# Side-chain replacements in a minibinder against ribosome-binding factor A

The target was ribosome-binding factor A from Bacillota, a protein that helps the small ribosomal subunit mature. Its site combined β-strands and their adjoining loops with a helix bearing both hydrophobic and charged side chains. All structures and binding outcomes here were predicted by computer rather than measured.

Target sequence: MKKVRTDRISEEIKRELAQIVPGRIKDPRVTGLVSITAVEVTNDLSYAKVYVTRYGNQTQEEKDSLLKGLEKASGFIRGELGKNIKIRHVPQLLFTLDTSLEYGAKIDSLINKVKEPKDESNNGHSEDN

Starting 63-residue minibinder: DLEEIVRMLERVARIEDDREFRRRFREEFRRLARKFGERFNNAFFFELYAYALELREEYREAQ

Co-folded model of the target and the binder:
Amino acid sequence: MKKVRTDRISEEIKRELAQIVPGRIKDPRVTGLVSITAVEVTNDLSYAKVYVTRYGNQTQEEKDSLLKGLEKASGFIRGELGKNIKIRHVPQLLFTLDTSLEYGAKIDSLINKVKEPKDESNNGHSEDN
Amino acid sequence: DLEEIVRMLERVARIEDDREFRRRFREEFRRLARKFGERFNNAFFFELYAYALELREEYREAQ
């Protein structure tokens, strides 16, 4: 029972955050094309992990700045959620970067290394270091 | 550091009061973050908290 309700709550939170985060946050660190890609909620509704991404290449400092701006705005964001979602407890928001594209590329790289035996490299394994 | 994380989870999951459980979990997570560094981020917090909730349920049903 809790799993089903938590799943519906995460979908509803994601939908609302997609309206709030890109358009209603005034913090200058929260700029550009910011998207909510996924939301997970703990079974006790205490925490929501919110995956965010922003279009374009960014330095680590720019990524950290985005997260800090979102954390600073979390009280405002939770207030907006409470107005629009019929849940008894609005979870605290844990913003994290969605690195699924980076993870996908990293996973593909690891898979390719496994397909190429370490001792069998040809021109591609030019100079190990 | 894995053993220390597991011991922390087992201690905190036995706390019966929900508010004290959440408070103590945050304290312990912060302590581990200072000791072990940057991988103790929001994503890791969420995963460990979710696991601690599962342990709490298991301990309560064993009673």

Initially, the binder's third helix made most of the contacts, laying F45, F46 and Y49 across the region around target Y47. Each mutant was compared with the parent sequence, the best design up to that point. Residues belong to the binder unless identified as the target's.

## F45L+L53N

F45L+L53N made the modelled interaction far weaker. F45 had rested against target Y47 and L94, and L53 against target D44. The mutant could not be placed reliably, so lost packing is a plausible but unconfirmed cause.

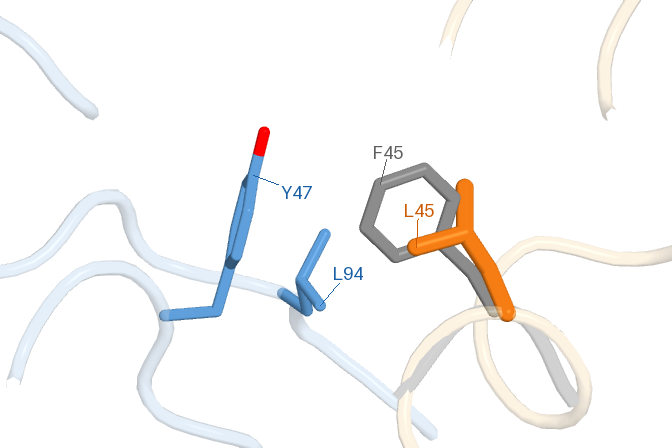
F45L overlaid on the parent's pose near target Y47 and L94, with the old side chain gray, the new one orange and target residues blue. Dashes in these pictures mark polar contacts in a single prediction; the discussion ignores those that don't recur across predictions.

## L2D+R26E

Predicted affinity increased with L2D+R26E, which became the parent sequence. In helix 1, D2 reached target L110, whereas L2 had lacked a steady partner. In helix 2, E26 preserved the hydrogen bond to target Y47 and added packing against it. Extra negative charge may have suited this lysine-rich site.

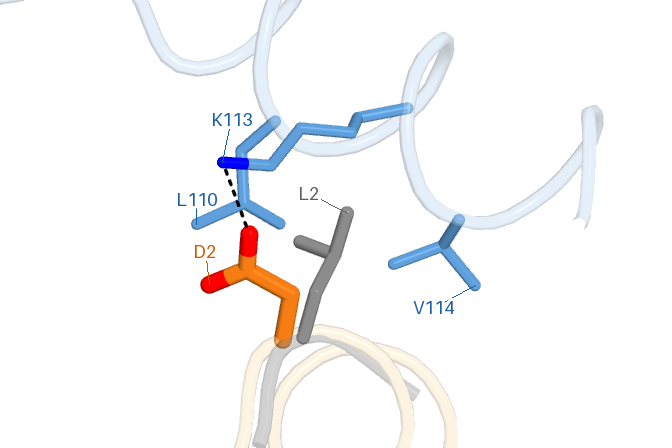
L2D near target L110, K113 and V114, with the old binder overlaid on the new pose.

## A43P+Y51R

A43P+Y51R decreased predicted affinity. Both helix 3 positions gained contacts: P43 met target T96 and Y103, and R51 formed a salt bridge with target D108. However, E3 and V6 lost their hold on the target helix. Proline, which lacks a backbone NH, may have strained helix 3.

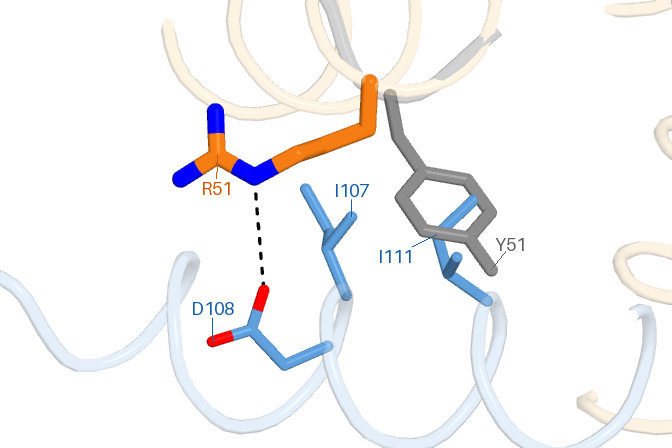
Y51R near target I107, D108 and I111, with the old binder overlaid on the new pose.

## I5V+E47R

The modelled interaction weakened with I5V+E47R. I5 had only grazed target L110, and V5 had no steady partner. Reversing the charge at position 47 exchanged a salt bridge to target K49 for one to target D108, while E3, V6 and Y49 lost contacts. The original pairing may have positioned the binder better.

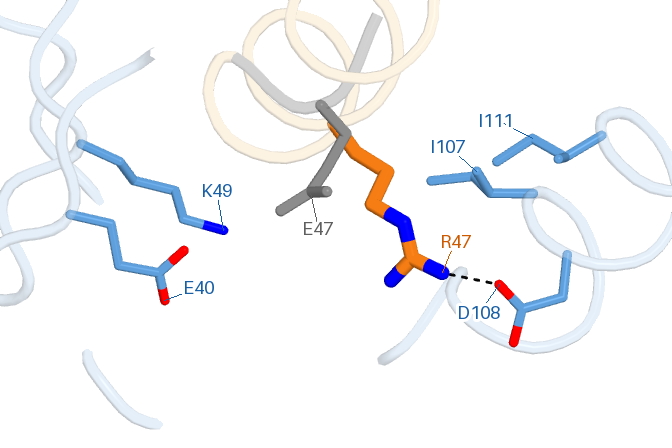
E47R among target E40, K49, I107 and D108.

## E10R+R39E+E47D+A50Q

E10R+R39E+E47D+A50Q strengthened the modelled interaction, and all four replacements were carried forward. The pose shifted, and two previously idle positions formed hydrogen bonds: R10 to the backbone of target K113 and V114, and Q50 to target N43, including its backbone. The shorter D47 kept the bridge to target K49 and also touched target I107, while loop residue 39 remained peripheral. The new hydrogen bonds probably helped, although no replacement was tested alone.

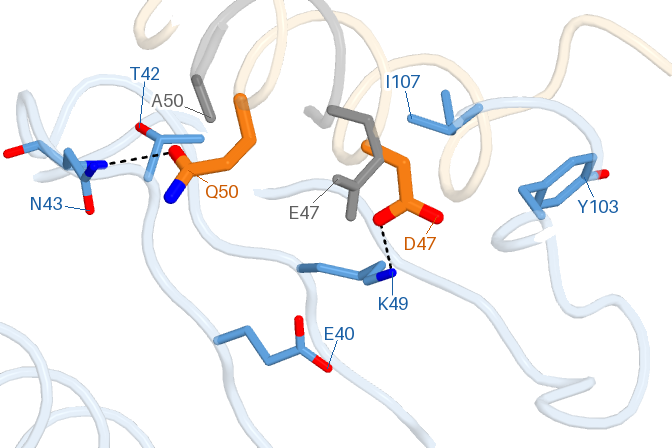
E47D and A50Q with target E40, N43, K49 and I107.

## F46M+Y49V

Predicted affinity fell sharply with F46M+Y49V, and no dependable pose emerged. F46 had nestled among target E40, V41, T42, Y47, A48, K49 and L94. Y49 had covered the adjoining loop and hydrogen-bonded to target D44. Methionine and valine presumably could not reproduce these broad aromatic surfaces.

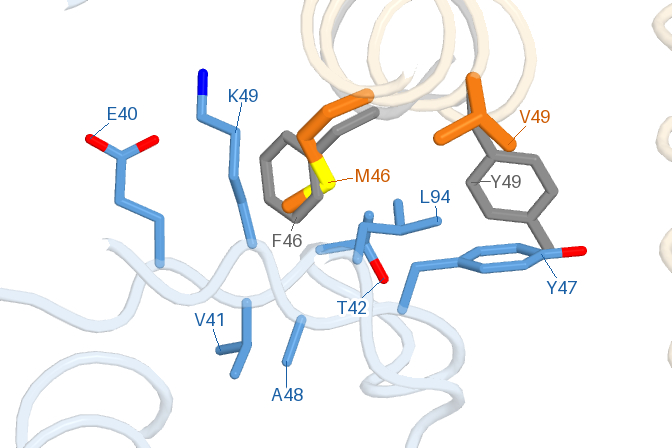
F46M and Y49V with target T42, Y47, K49 and L94.

## N42W+D47Y

N42W+D47Y gave a much weaker modelled interaction, with the binder's placement uncertain. N42 had hydrogen-bonded to the backbone of target F95, and D47 had paired with target K49. Bulky rings were probably poor substitutes for these compact polar groups.

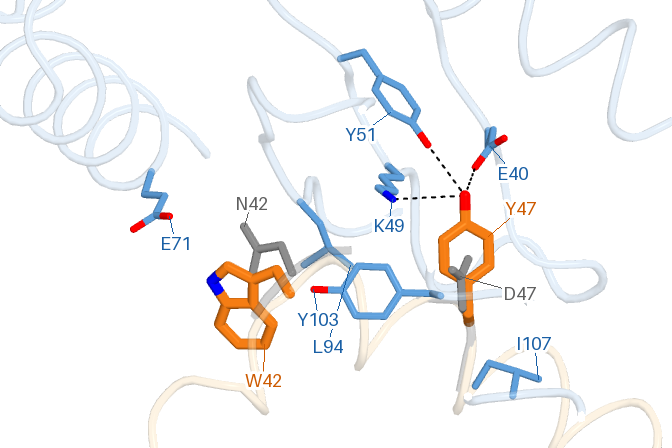
N42W and D47Y near target K49, E71, L94 and Y103.

## F44A+Q50A

With F44A+Q50A, predicted affinity decreased. In helix 3, F44 had spanned target Y103, K106, I107 and L110, of which A44 reached only I107. A50 gave up the hydrogen bonds to target N43. Either truncation could explain the decline.

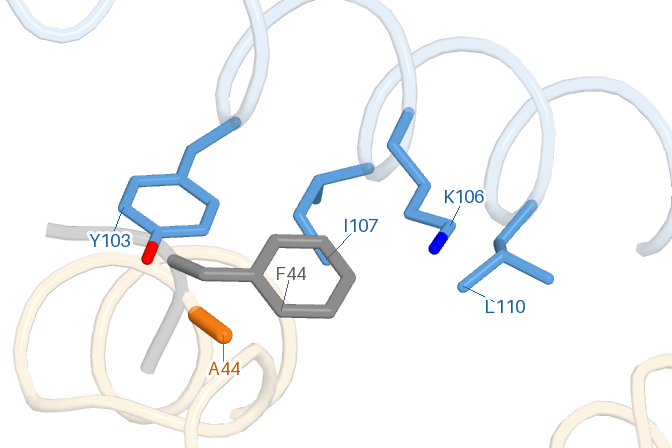
F44A facing target Y103, K106, I107 and L110.

## I5V+F45L+Y51W+L53F

The modelled interaction became far weaker with I5V+F45L+Y51W+L53F. Every replaced position kept its partners, and W51 added target L110, although L9 and L48 lost contact with the target helix. These modest changes did not readily explain so large a decrease.

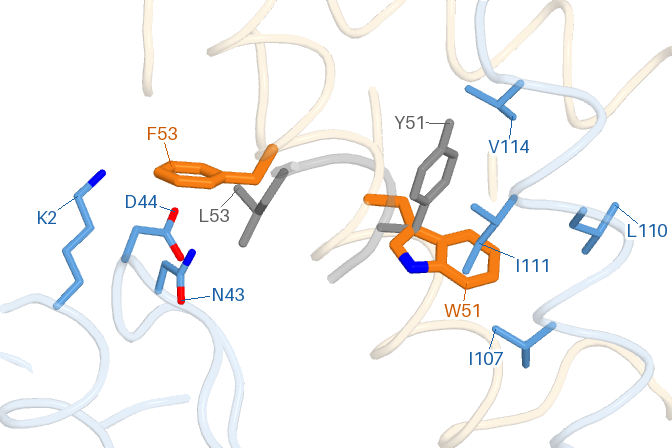
Y51W and L53F near target N43, D44, L110 and I111.

## N42D+F46L+Y49W+Y51F

N42D+F46L+Y49W+Y51F greatly decreased predicted affinity and left no trustworthy pose. D42 lacked asparagine's hydrogen-bond donor, L46 offered less surface to the target strands, and W49 lacked the tyrosine hydroxyl suited to target D44. F51 also removed a hydroxyl, beside target I111. Their effects could not be separated.

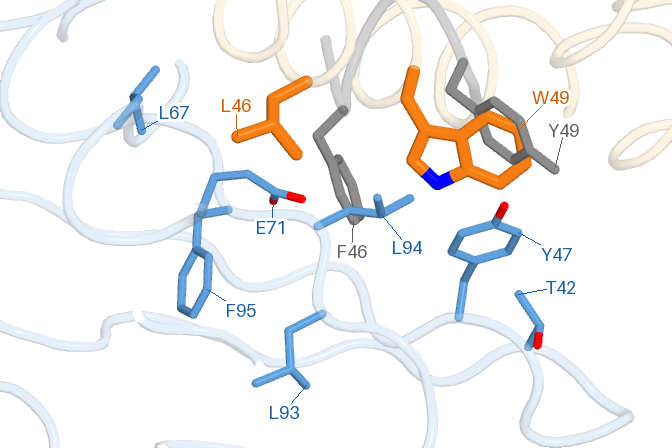
F46L and Y49W with target T42, Y47, L94 and F95.

## L48M+Y49I

L48M+Y49I weakened the modelled interaction. M48 touched target I107 just as leucine had. I49, however, retained only target Y47, losing the hydrogen bond and packing along target T42, D44 and S46. This retreat from the loop seemed the likelier cause.

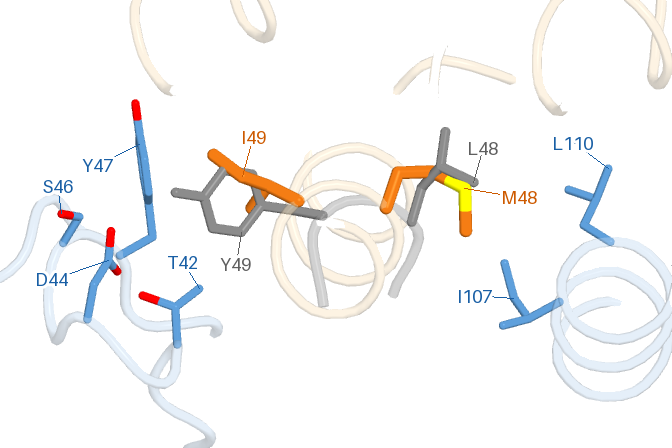
L48M and Y49I with target D44, S46, Y47 and I107.

## N41I+Q50S

A large drop in predicted affinity followed N41I+Q50S. Loop residue 41 lost its hydrogen bond to target Y103, and S50 was apparently too short to reach target N43. N42 also parted from target L94 and F95, suggesting that the disruption spread beyond the replaced residues.

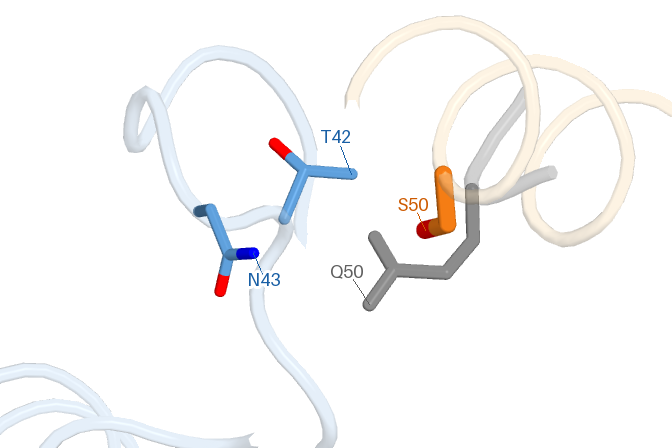
Q50S beside target T42 and N43.

## F44M+E57D

F44M+E57D increased predicted affinity and became the parent sequence. M44 gave up target K106 and L110 but stayed against target Y103 and I107. Target Y103 now hydrogen-bonded to D47 and the backbones of A43 and M44, rather than to N41. Flexible methionine may have allowed this rearrangement. Position 57 had no steady contact before or after, though an indirect contribution remained possible.

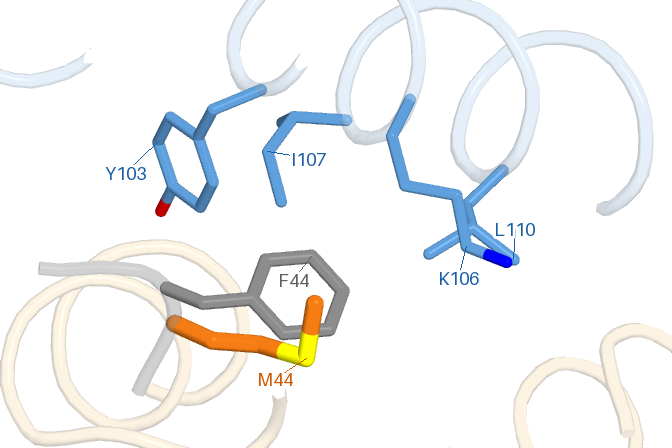
F44M facing target Y103, K106, I107 and L110.

## E3L+L9I+R10G+E26K

The modelled interaction was weaker for E3L+L9I+R10G+E26K. Position 3 remained unengaged, but I9 lost target V114, and G10 abandoned arginine's hydrogen bonds to the backbone of target K113, V114 and E116. K26 merely brushed target Y47, to which E26 had hydrogen-bonded. Glycine may also have destabilized helix 1.

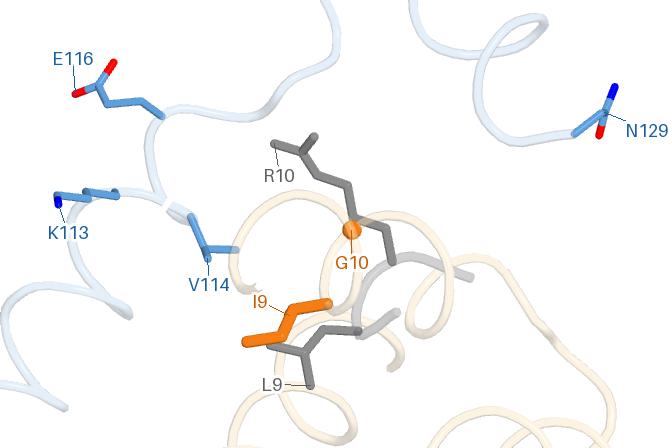
L9I and R10G near target K113, V114 and E116.

## F21L+Y51I

Predicted affinity was essentially unchanged by F21L+Y51I, so the parent sequence was retained. Neither residue at position 21 steadily touched the target. I51 kept target I111 while losing target V114, suggesting that a ring was dispensable here, although contacts gained elsewhere may have compensated.

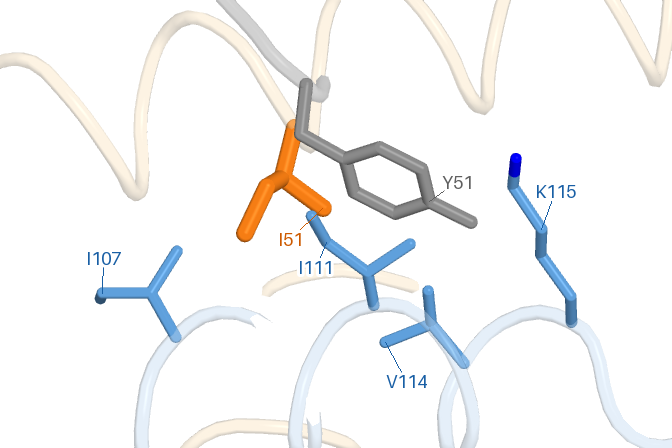
Y51I beside target I107, I111, V114 and K115.

## L9E+A43L

L9E+A43L weakened the modelled interaction greatly. E9 still touched target V114, and L43 added target K49 and T96 while keeping target Y103, so contacts alone offered little explanation. A charge against valine, or crowding at position 43, may have been costly.

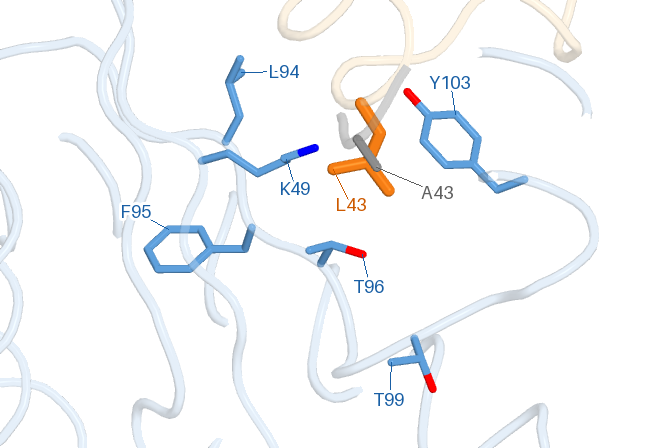
A43L among target K49, T96 and Y103.

## D47T+Q50Y

Predicted affinity decreased steeply with D47T+Q50Y. T47 lay against target I107 and I111 but lost the salt bridge to target K49 and the hydrogen bond to target Y103. Y50 found no steady partner in place of target N43. The added packing apparently could not repay these polar losses.

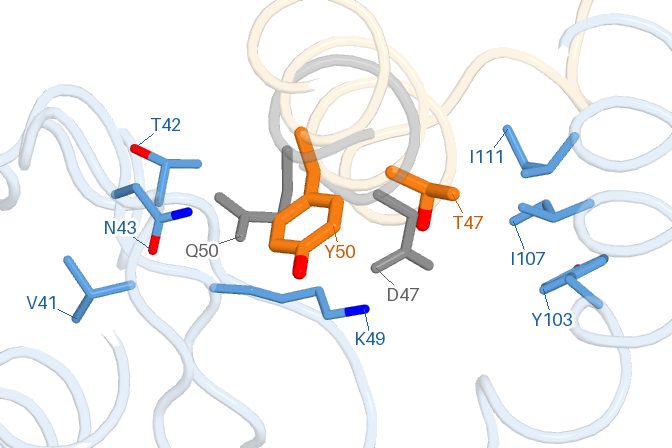
D47T and Q50Y with target N43, K49, Y103 and I107.

## F45D+Y51F

F45D+Y51F produced a far weaker modelled interaction. F51 preserved tyrosine's contacts and added target K115. D45 lost target Y47, as did R22, and set a charge against hydrophobic target L94. Position 45 was the likelier cause, consistent with the large decreases in both mutants containing F45L.

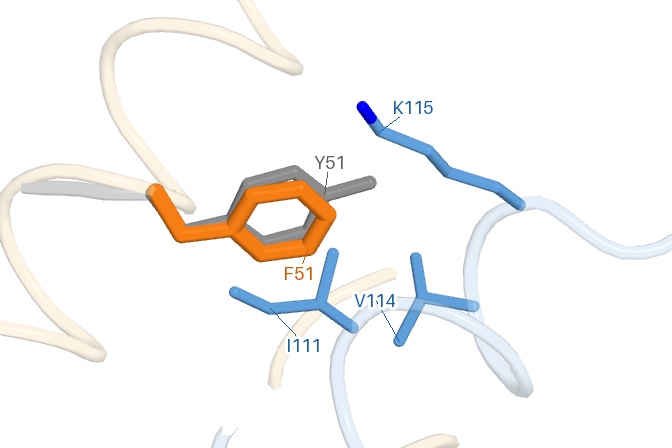
Y51F beside target I111, V114 and K115.

## The final design

The best design combined L2D+E10R+R26E+R39E+F44M+E47D+A50Q+E57D, and its modelled interaction was far stronger than that of the starting binder.

Final sequence: DDEEIVRMLRRVARIEDDREFRRRFEEEFRRLARKFGEEFNNAMFFDLYQYALELRDEYREAQ

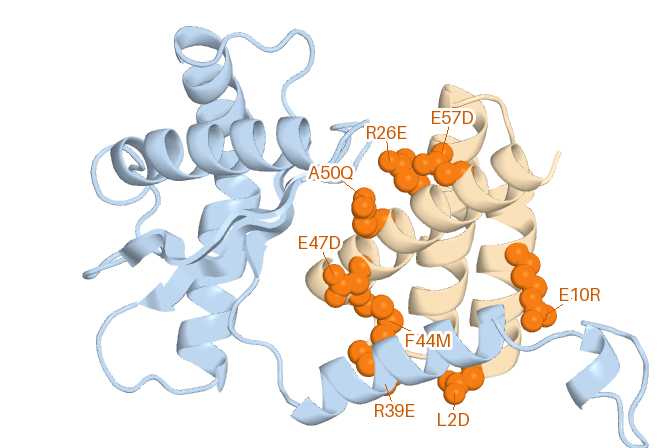
The final complex, with the target pale blue, the binder pale orange and side chains differing from the start as orange spheres.

## What this target wants from a binder

The predictions favored a third helix that engaged both parts of the site. Aromatic F45, F46 and Y49 covered the target strands and loop, supported by polar partners: N42 for the target F95 backbone, an acid at 47 for target K49, and Q50 for target N43. Small A43 and flexible M44 accommodated target Y103, while a largely hydrophobic residue at 51 met target I111. On the other helices, the favored pattern placed D2 near target K106 and K113, L9 against target V114, R10 at the target helix's end, and E26 beside target Y47.

The predictions disfavored mutants that replaced the central aromatics, put proline or leucine at 43, or removed the acid at 47 or the amides at 42 and 50, even when new contacts appeared. Because replacements always came in groups, these preferences for individual positions remain inferences.